The target is an anti-anti-sigma regulatory factor (antagonist of anti-sigma factor) from Desulfobacteraceae.

Target sequence: MVSKNQDKDGNLVMKIEGSLSAYDVGELKNRLLTGLTNYQGIVFDINGVTDCDTLGVQLLLSAKKTADKLNKTFHITGYSQSIQDAVTGVGLKAEDFLCFSKEA

Starting antibody Fv, with its heavy and light chains each numbered sequentially: VH: EVQLVQSGAEVKKPGSSVKVSCKASGGNFRTDAISWVRQAPGQGLEWMGGIISLLGMANYAQKFQGRVTITADESTSTAYMELSSLRSEDTAVYYCARSGGTVLNFDSWGQGTLVTVSS VL: NFMLTQPHSVSESPGKTVTISCTRSSGSIGSSVVYWYQQRPGSAPTTVIYRDDKRPSGVPDRFSGSIDSSSNSASLTISGLKTEDEADYYCQSVDSDISVAVFGGGTKLTVL

A model of the two together, with the target as the first chain:
């Protein structure tokens, strides 16, 4: 589900495959908190995300907020239609969500 | 600049616990990472774990999971490492180390605290 | 889990160049960043290289770091050796799968 590497800026590169939903967000929350503790930031690749719900979106927003408090990078890269749909479903615009994106 | 001052040397018996303090000055204690690294006599460096006070969550090396507790007190800008169930092989110099962002690299080091475990 | 292997000791004359290797036992050296620390006798370590090849402020440019993917290793190179460079040197990387810091065994540099 999640593969990890460290880029040359010291960020944890996390690639998510499959579901970003209520069943999985507890484990992912812990991994994101560990990532923000252990690395200069996180680059979160969503290309492999095939399912996302409201808790998944809330997790990403919460991780961004925490990273901002720490002055750390949290960037979302790639594209997932499931994430787009979930963002719209909670009343957010896709462009607000894309503000987390970073050029690869 | 950032300075880290550790508590003094300790002599302990096997089976007891030790708690080493690390007082930080300079930098931003809430967001800076504080880590603990030990060095047995004549040996290399060994990472034990670390914490960012703002997150309140420590990360531990598997070898020490269950025996080590790392905490931070924002009001005194002091981090603590407590190691329990001490054995003779725990005799080492214990360093705290700090960086501006991660518990897995180390920009500034305390002076070290020698902990000797002997019967 | 992986190990970082360093030579136990190296020696070289003042003014010469020495290279200290740091070989990763499994997985790619390039999957994480590498740090180098200098520890003089009786002192705490200090950083001489961070994130593979960068020098902290105050570290002379005769210290350099590099990565060699083909040998799966990192290297610390010290040119223009001075007697004050006599120290133990440790490489350090990160096992990103389990989020732990991994140190090499250390290399004693003697400047003859």
């Amino acid at each position: 589900m999640v593969s990890k590497n460290q880029d040359k800026d010291g960020n944890l590169v996390m690639k998510i495959e499959g579901s970003l939903s209520a069943y999985d967000v507890g484990e992912l929350k812990n991994r994101l908190l560990t990532g923000l503790t252990n690395y200069q930031g996180i680059v979160f690749d969503i290309n492999g995300v095939t399912d996302c719900d409201t808790l998944g979106v809330q997790l990403l927003l919460s991780a961004k907020k925490t990273a901002d408090k720490l002055n750390k990078t949290f960037h979302i890269t790639g594209y997932s239609q499931s994430i787009q749909d979930a963002v719209t479903g909670v009343g957010l615009k896709a462009e607000d969500f894309l503000c987390f994106s970073k050029e690869a | 600049e950032v300075q880290l001052v550790q508590s003094g040397a300790e002599v302990k018996k096997p089976g007891s616990s030790v708690k080493v303090s690390c007082k930080a000055s300079g930098g931003n204690f809430r967001t800076d990472a504080i880590s603990w690294v030990r060095q047995a006599p004549g040996q290399g460096l060994e990472w034990m774990g670390g914490i960012i006070s703002l997150l309140g969550m420590a990360n531990y090396a598997q070898k020490f999971q269950g025996r080590v507790t790392i905490t931070a007190d924002e009001s005194t800008s002091t981090a603590y490492m407590e190691l329990s169930s001490l054995r003779s092989e725990d005799t080492a110099v214990y360093y705290c180390a700090r960086s501006g962002g991660t518990v897995l690299n180390f920009d500034s080091w305390g002076q070290g605290t020698l902990v000797t475990v002997s019967s | 889990n992986f190990m970082l292997t360093q030579p136990h000791s190296v020696s070289e004359s003042p003014g010469k160049t020495v290279t200290i290797s740091c070989t990763r036992s499994s997985g790619s050296i390039g999957s994480s960043v590498v740090y180098w620390y200098q520890q003089r006798p009786g002192s705490a370590p200090t950083t001489v290289i961070y994130r593979d090849d960068k020098r902290p402020s105050g570290v002379p440019d005769r210290f350099s770091g590099s990565i060699d993917s083909s040998s799966n290793s990192a290297s610390l190179t010290i040119s223009g050796l001075k007697t004050e460079d006599e120290a133990d040197y440790y490489c350090q990387s990160v096992d990103s799968d389990i989020s732990v810091a991994v140190f090499g065994g250390g290399t004693k540099l003697t400047v003859l």

All structures and changes in binding described here are computed predictions, not measurements.

Round 1. Heavy Leu54, in CDR-H2, rests against Lys69 and Leu70 on a target helix. What does the larger, aromatic side chain of Leu54Phe do?

Result: Predicted binding is about the same, and the starting design remains the running best. The ring meets the same residues, so its extra surface probably goes unused.

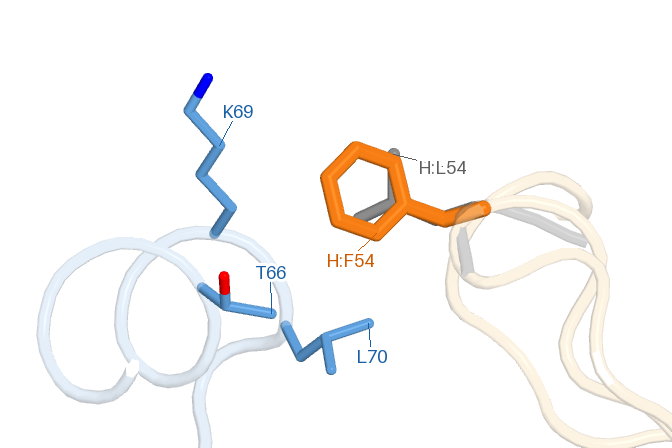
Heavy Leu54Phe beside target Thr66, Lys69 and Leu70, with the old side chain gray, the new one orange and target residues blue. In every panel, a dashed line is a polar contact in that particular model; only those that persist from model to model count as bonds in the text.

Round 2. Light Ser99, in CDR-L3, hydrogen-bonds to Tyr39 in a target loop. How does Ser99Thr, which keeps the hydroxyl and adds a methyl group, fare?

Result: The replacement is expected to reduce affinity, so serine stays. Threonine cannot be placed reliably, which leaves the cause unclear.

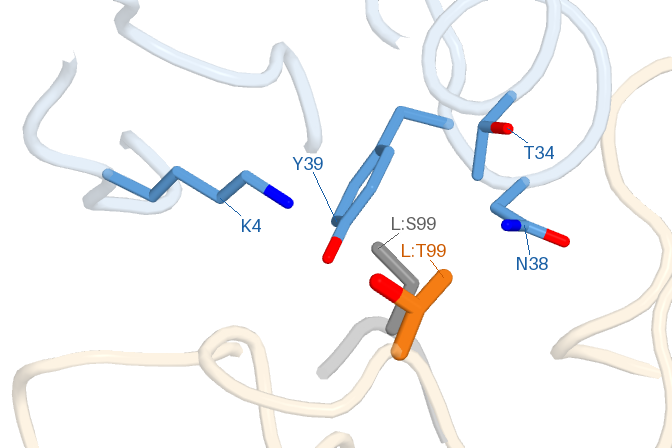
Light Ser99Thr near target Asn38 and Tyr39.

Round 3. Light Arg51, in CDR-L2, lies against the target's loop residue Asp9. What happens when Arg51Phe trades its positive charge for a hydrophobic ring?

Result: The predicted effect is neutral, and arginine is kept. Phenylalanine still touches Asp9 and also reaches target Gln40, which may offset any attraction lost with the charge.

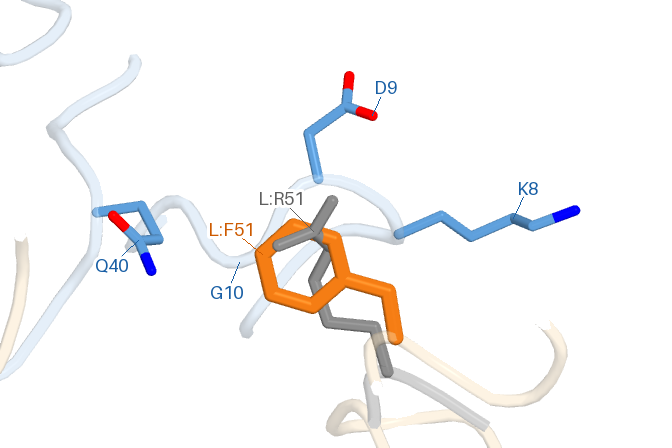
Light Arg51Phe with target Lys8, Asp9 and Gln40.

Round 4. Light Asp97, in CDR-L3, only grazes Lys4 on a target strand. Does the bulkier, uncharged Asp97Tyr make a difference?

Result: Affinity is expected to stay much the same, and the replacement is set aside. Tyrosine makes equally scant contact, suggesting that this side chain sits at the margin of the interface.

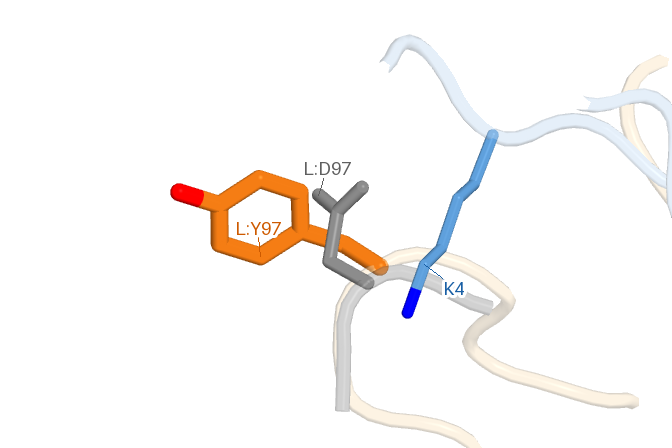
Light Asp97Tyr next to target Lys4.

Round 5. Light Ser96, also in CDR-L3, leans on target Lys4 and hydrogen-bonds to its backbone. What comes of Ser96Val, which puts a branched, nonpolar side chain there?

Result: This is a predicted gain, and the variant becomes the running best. Valine gives up serine's hydrogen bond but fits against both Lys4 and Asn5 of the target. Closer packing along this strand appears to be worth more than the hydroxyl.

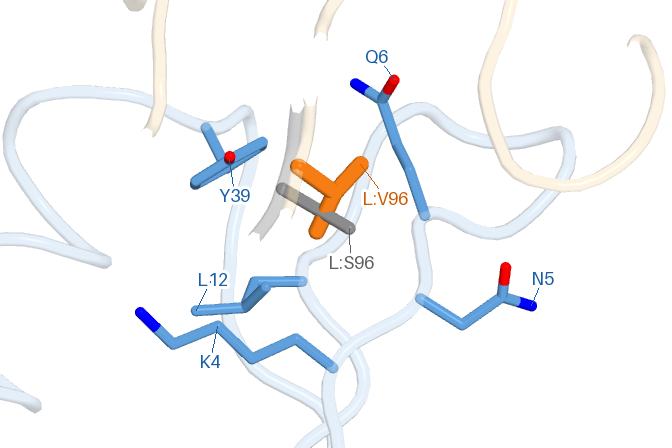
Light Ser96Val among target Lys4, Asn5, Gln6, Leu12 and Tyr39.

Round 6. Light Ser31, in CDR-L1, shares a backbone-to-backbone hydrogen bond with target Gln6. How does the design respond to the large ring of Ser31Tyr?

Result: Predicted binding hardly moves, so serine remains. The bond persists, and a contact made through the main chain is plausibly indifferent to this exchange of side chains.

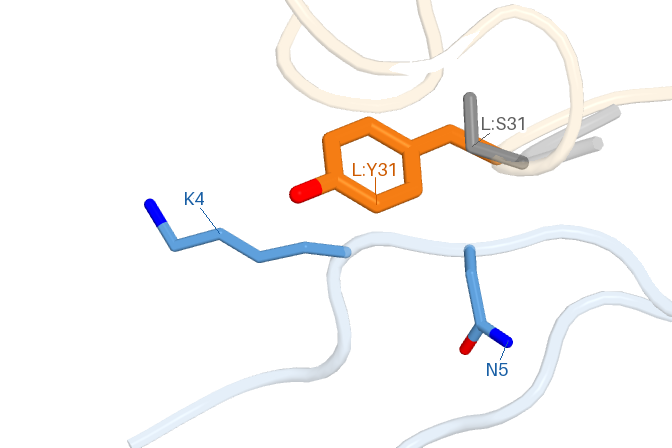
Light Ser31Tyr alongside target Lys4 and Asn5.

Round 7. Heavy Val103, in CDR-H3, sits against the target's helical Thr37 and Asn38, with its backbone bonded to that of Thr37. What is the effect of Val103Thr, similar in shape but polar?

Result: The variant is a better predicted binder, and heavy Thr103 joins light Val96 in the running best. Threonine hydrogen-bonds to Asn38, although valine's packing and backbone bond are absent from this model. A hydroxyl likely suits the asparagine's polar groups better than a methyl does.

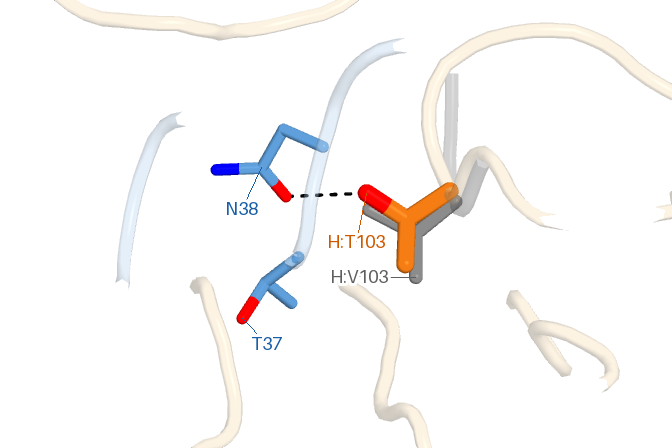
Heavy Val103Thr beside target Thr37 and Asn38.

Round 8. Light Val96 now contacts target Lys4 and Asn5. What does Val96Phe, still nonpolar but larger, bring?

Result: It brings a large predicted loss, and valine is retained. No dependable arrangement emerges for phenylalanine, so crowding against the strand is only a guess.

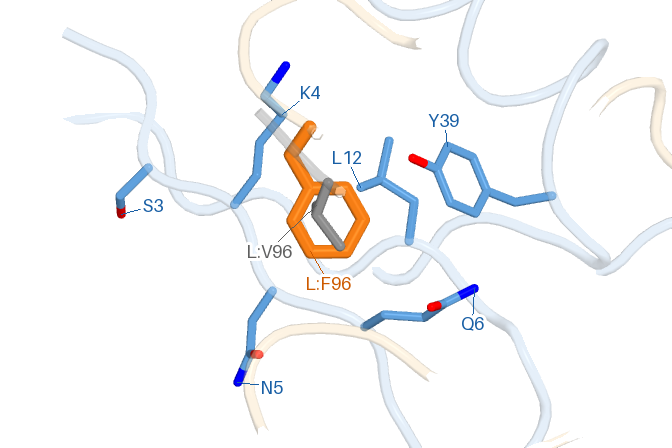
Light Val96Phe with target Lys4, Asn5, Gln6 and Tyr39.

Round 9. Heavy Thr102, in CDR-H3, hydrogen-bonds to the backbone of target Asn38 and rests on Tyr39. What follows when Thr102Gly removes the side chain?

Result: The replacement is expected to enhance affinity and is carried forward. Glycine only brushes the target, but its neighbours settle differently. Heavy Gly101 exchanges its bond to target Lys72 for a backbone-to-backbone bond with Gln40, and heavy Thr103 gains packing and a backbone bond with target Thr37. Light Ser99 loses contact with target Asn38. Glycine's small size and flexibility probably let the loop's main chain fit the target more closely.

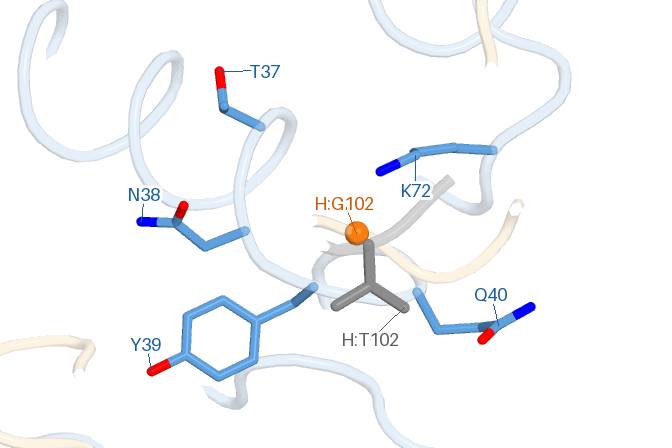
Heavy Thr102Gly amid target Thr37, Asn38, Tyr39, Gln40 and Lys72.

Round 10. Heavy Leu54 still lies on target Lys69 and Leu70. How does Leu54Phe perform now that CDR-H3 and CDR-L3 have changed?

Result: Again there is no clear predicted change, and leucine stays. The ring has the same partners, so either hydrophobic side chain seems adequate for this patch.

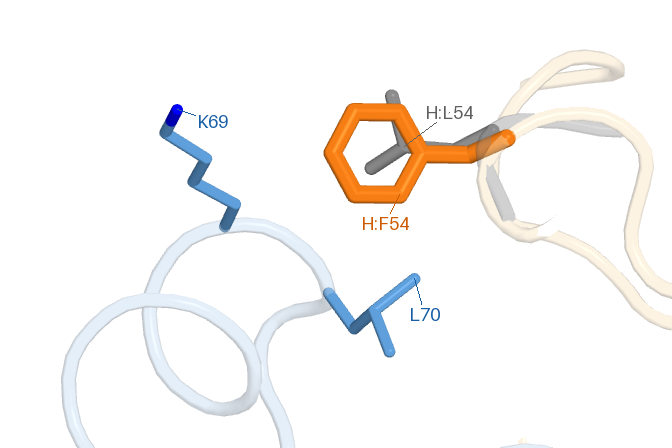
Heavy Leu54Phe against target Lys69 and Leu70.

Round 11. In the running best, light Arg51 touches target Asp9 and hydrogen-bonds to the backbones of Lys8 and Asp9. What does the shorter, neutral Arg51Gln do?

Result: Predicted affinity holds about level, and arginine is kept. Glutamine preserves the Asp9 contacts but not the bond to Lys8, while light Lys54 forms a salt bridge with Asp9. That neighbour may compensate for the missing arginine.

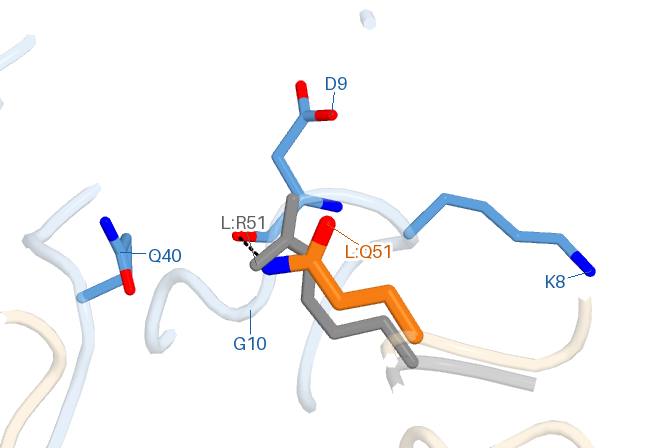
Light Arg51Gln near target Lys8, Asp9 and Gly10.

Round 12. Light Asp97 now hydrogen-bonds through its backbone to target Lys4. Does lengthening the acidic side chain with Asp97Glu matter?

Result: The variant is a comparable predicted binder and is not adopted. Glutamate keeps the same backbone bond, and as with tyrosine, the side chain seems to contribute little.

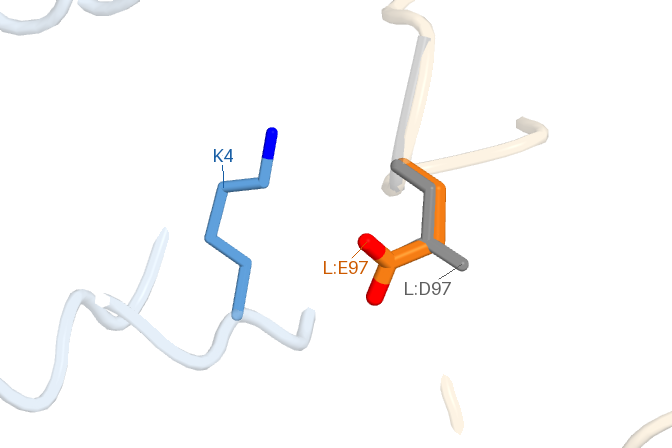
Light Asp97Glu beside target Lys4.

Round 13. Light Val96 fits against target Lys4 and Asn5, and its backbone now bonds to Lys4 too. How does Val96Trp, with its broad indole ring, compare?

Result: The predicted effect is strongly negative, so valine stays. Tryptophan touches target Ser3, Lys4, Asn5 and Tyr39, but the backbone bond disappears. Light Arg51 loses its bonds to target Lys8 and Asp9, and light Ser32 switches from packing to hydrogen bonding with target Gln6. The ring probably shifts the light chain out of position, at a cost that its wider contact cannot repay.

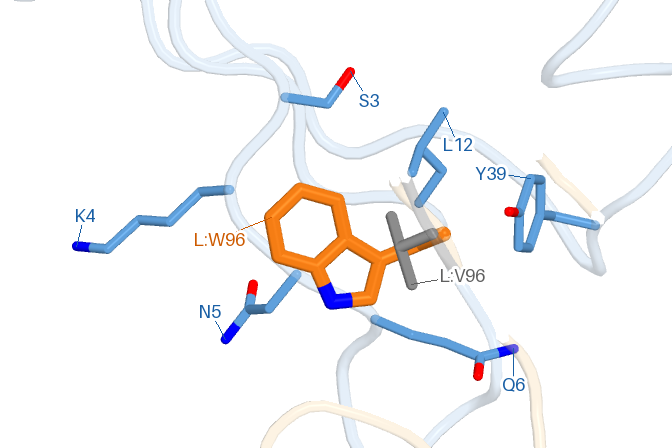
Light Val96Trp among target Ser3, Lys4, Asn5 and Tyr39.

Round 14. Light Val96 retains its contacts with target Lys4 and Asn5. What does Val96Phe do with heavy Gly102 now present?

Result: It gives a far poorer predicted binder, and the running best stands. Phenylalanine touches only Asn5, light Asp97 loses its bond to target Lys4, and light Ser99 no longer lies against target Tyr39. Together with tryptophan, this suggests too little room for an aromatic ring.

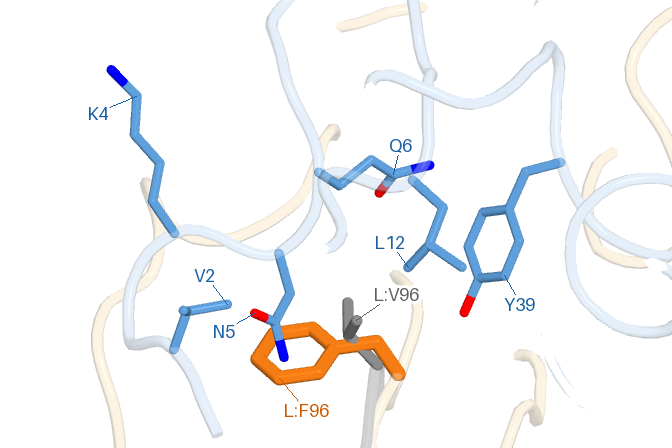
Light Val96Phe near target Val2, Lys4, Asn5 and Tyr39.

Round 15. Heavy Gly102 makes only glancing contact with target Thr37, Asn38, Tyr39 and Lys72. What happens when Gly102His places a polar ring there?

Result: Affinity is expected to fall sharply, and glycine is kept. Histidine contacts target Asn38, Tyr39 and Gln40 and hydrogen-bonds to Gln40, while light Ser32 gains a bond to target Gln6. However, the backbone bonds from heavy Gly101 to Gln40 and heavy Thr103 to Asn38 are lost, as is the packing of heavy Asn59 against Asn38. Like threonine, histidine seems to make its own contacts at the expense of the loop's fit.

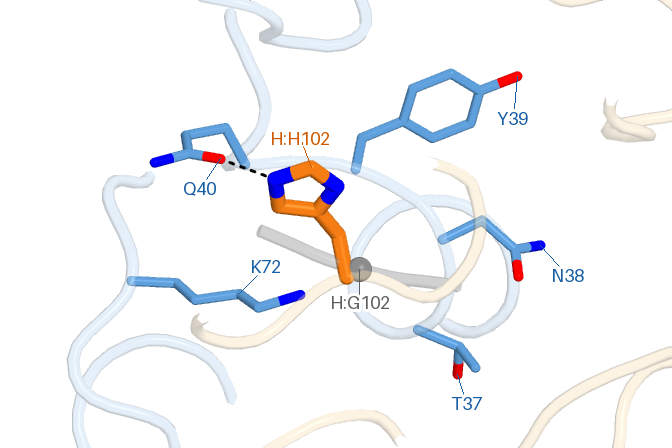
Heavy Gly102His with target Asn38, Tyr39, Gln40 and Lys72.

The best design overall carries light Ser96Val + heavy Val103Thr + heavy Thr102Gly. It is a far better predicted binder than the start, with a confidently modelled interface.

Its sequence: VH: EVQLVQSGAEVKKPGSSVKVSCKASGGNFRTDAISWVRQAPGQGLEWMGGIISLLGMANYAQKFQGRVTITADESTSTAYMELSSLRSEDTAVYYCARSGGGTLNFDSWGQGTLVTVSS VL: NFMLTQPHSVSESPGKTVTISCTRSSGSIGSSVVYWYQQRPGSAPTTVIYRDDKRPSGVPDRFSGSIDSSSNSASLTISGLKTEDEADYYCQSVDVDISVAVFGGGTKLTVL

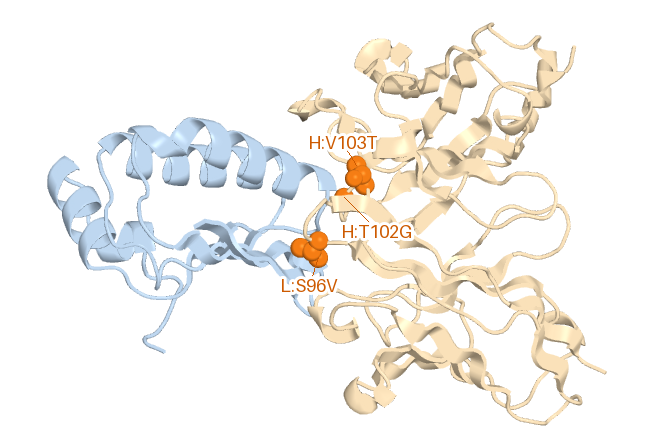
The whole final complex, with the target pale blue, the binder pale orange and side chains that differ from the start as orange spheres.

Against this target, the predictions favor a binder whose main chain can lie close to the surface. At target Thr37 to Gln40, that means glycine at heavy 102, backbone bonds from heavy 101 and 103, and a small hydroxyl-bearing side chain at heavy 103 to meet Asn38. Along target Lys4 to Gln6, they favor a compact, nonpolar valine at light 96, supported by backbone bonds from CDR-L1 and CDR-L3. Target Tyr39 is met by heavy Leu104, light Val94 and light Ser99, where serine is preferred to threonine.

Hydrophobic CDR-H2 residues cover the target's helices, with leucine and phenylalanine serving about equally at heavy 54. Light 31, 51 and 97 tolerate the replacements tried. What the predictions chiefly warn against is bulk at light 96 or heavy 102, where rings come with the loss of nearby backbone hydrogen bonds.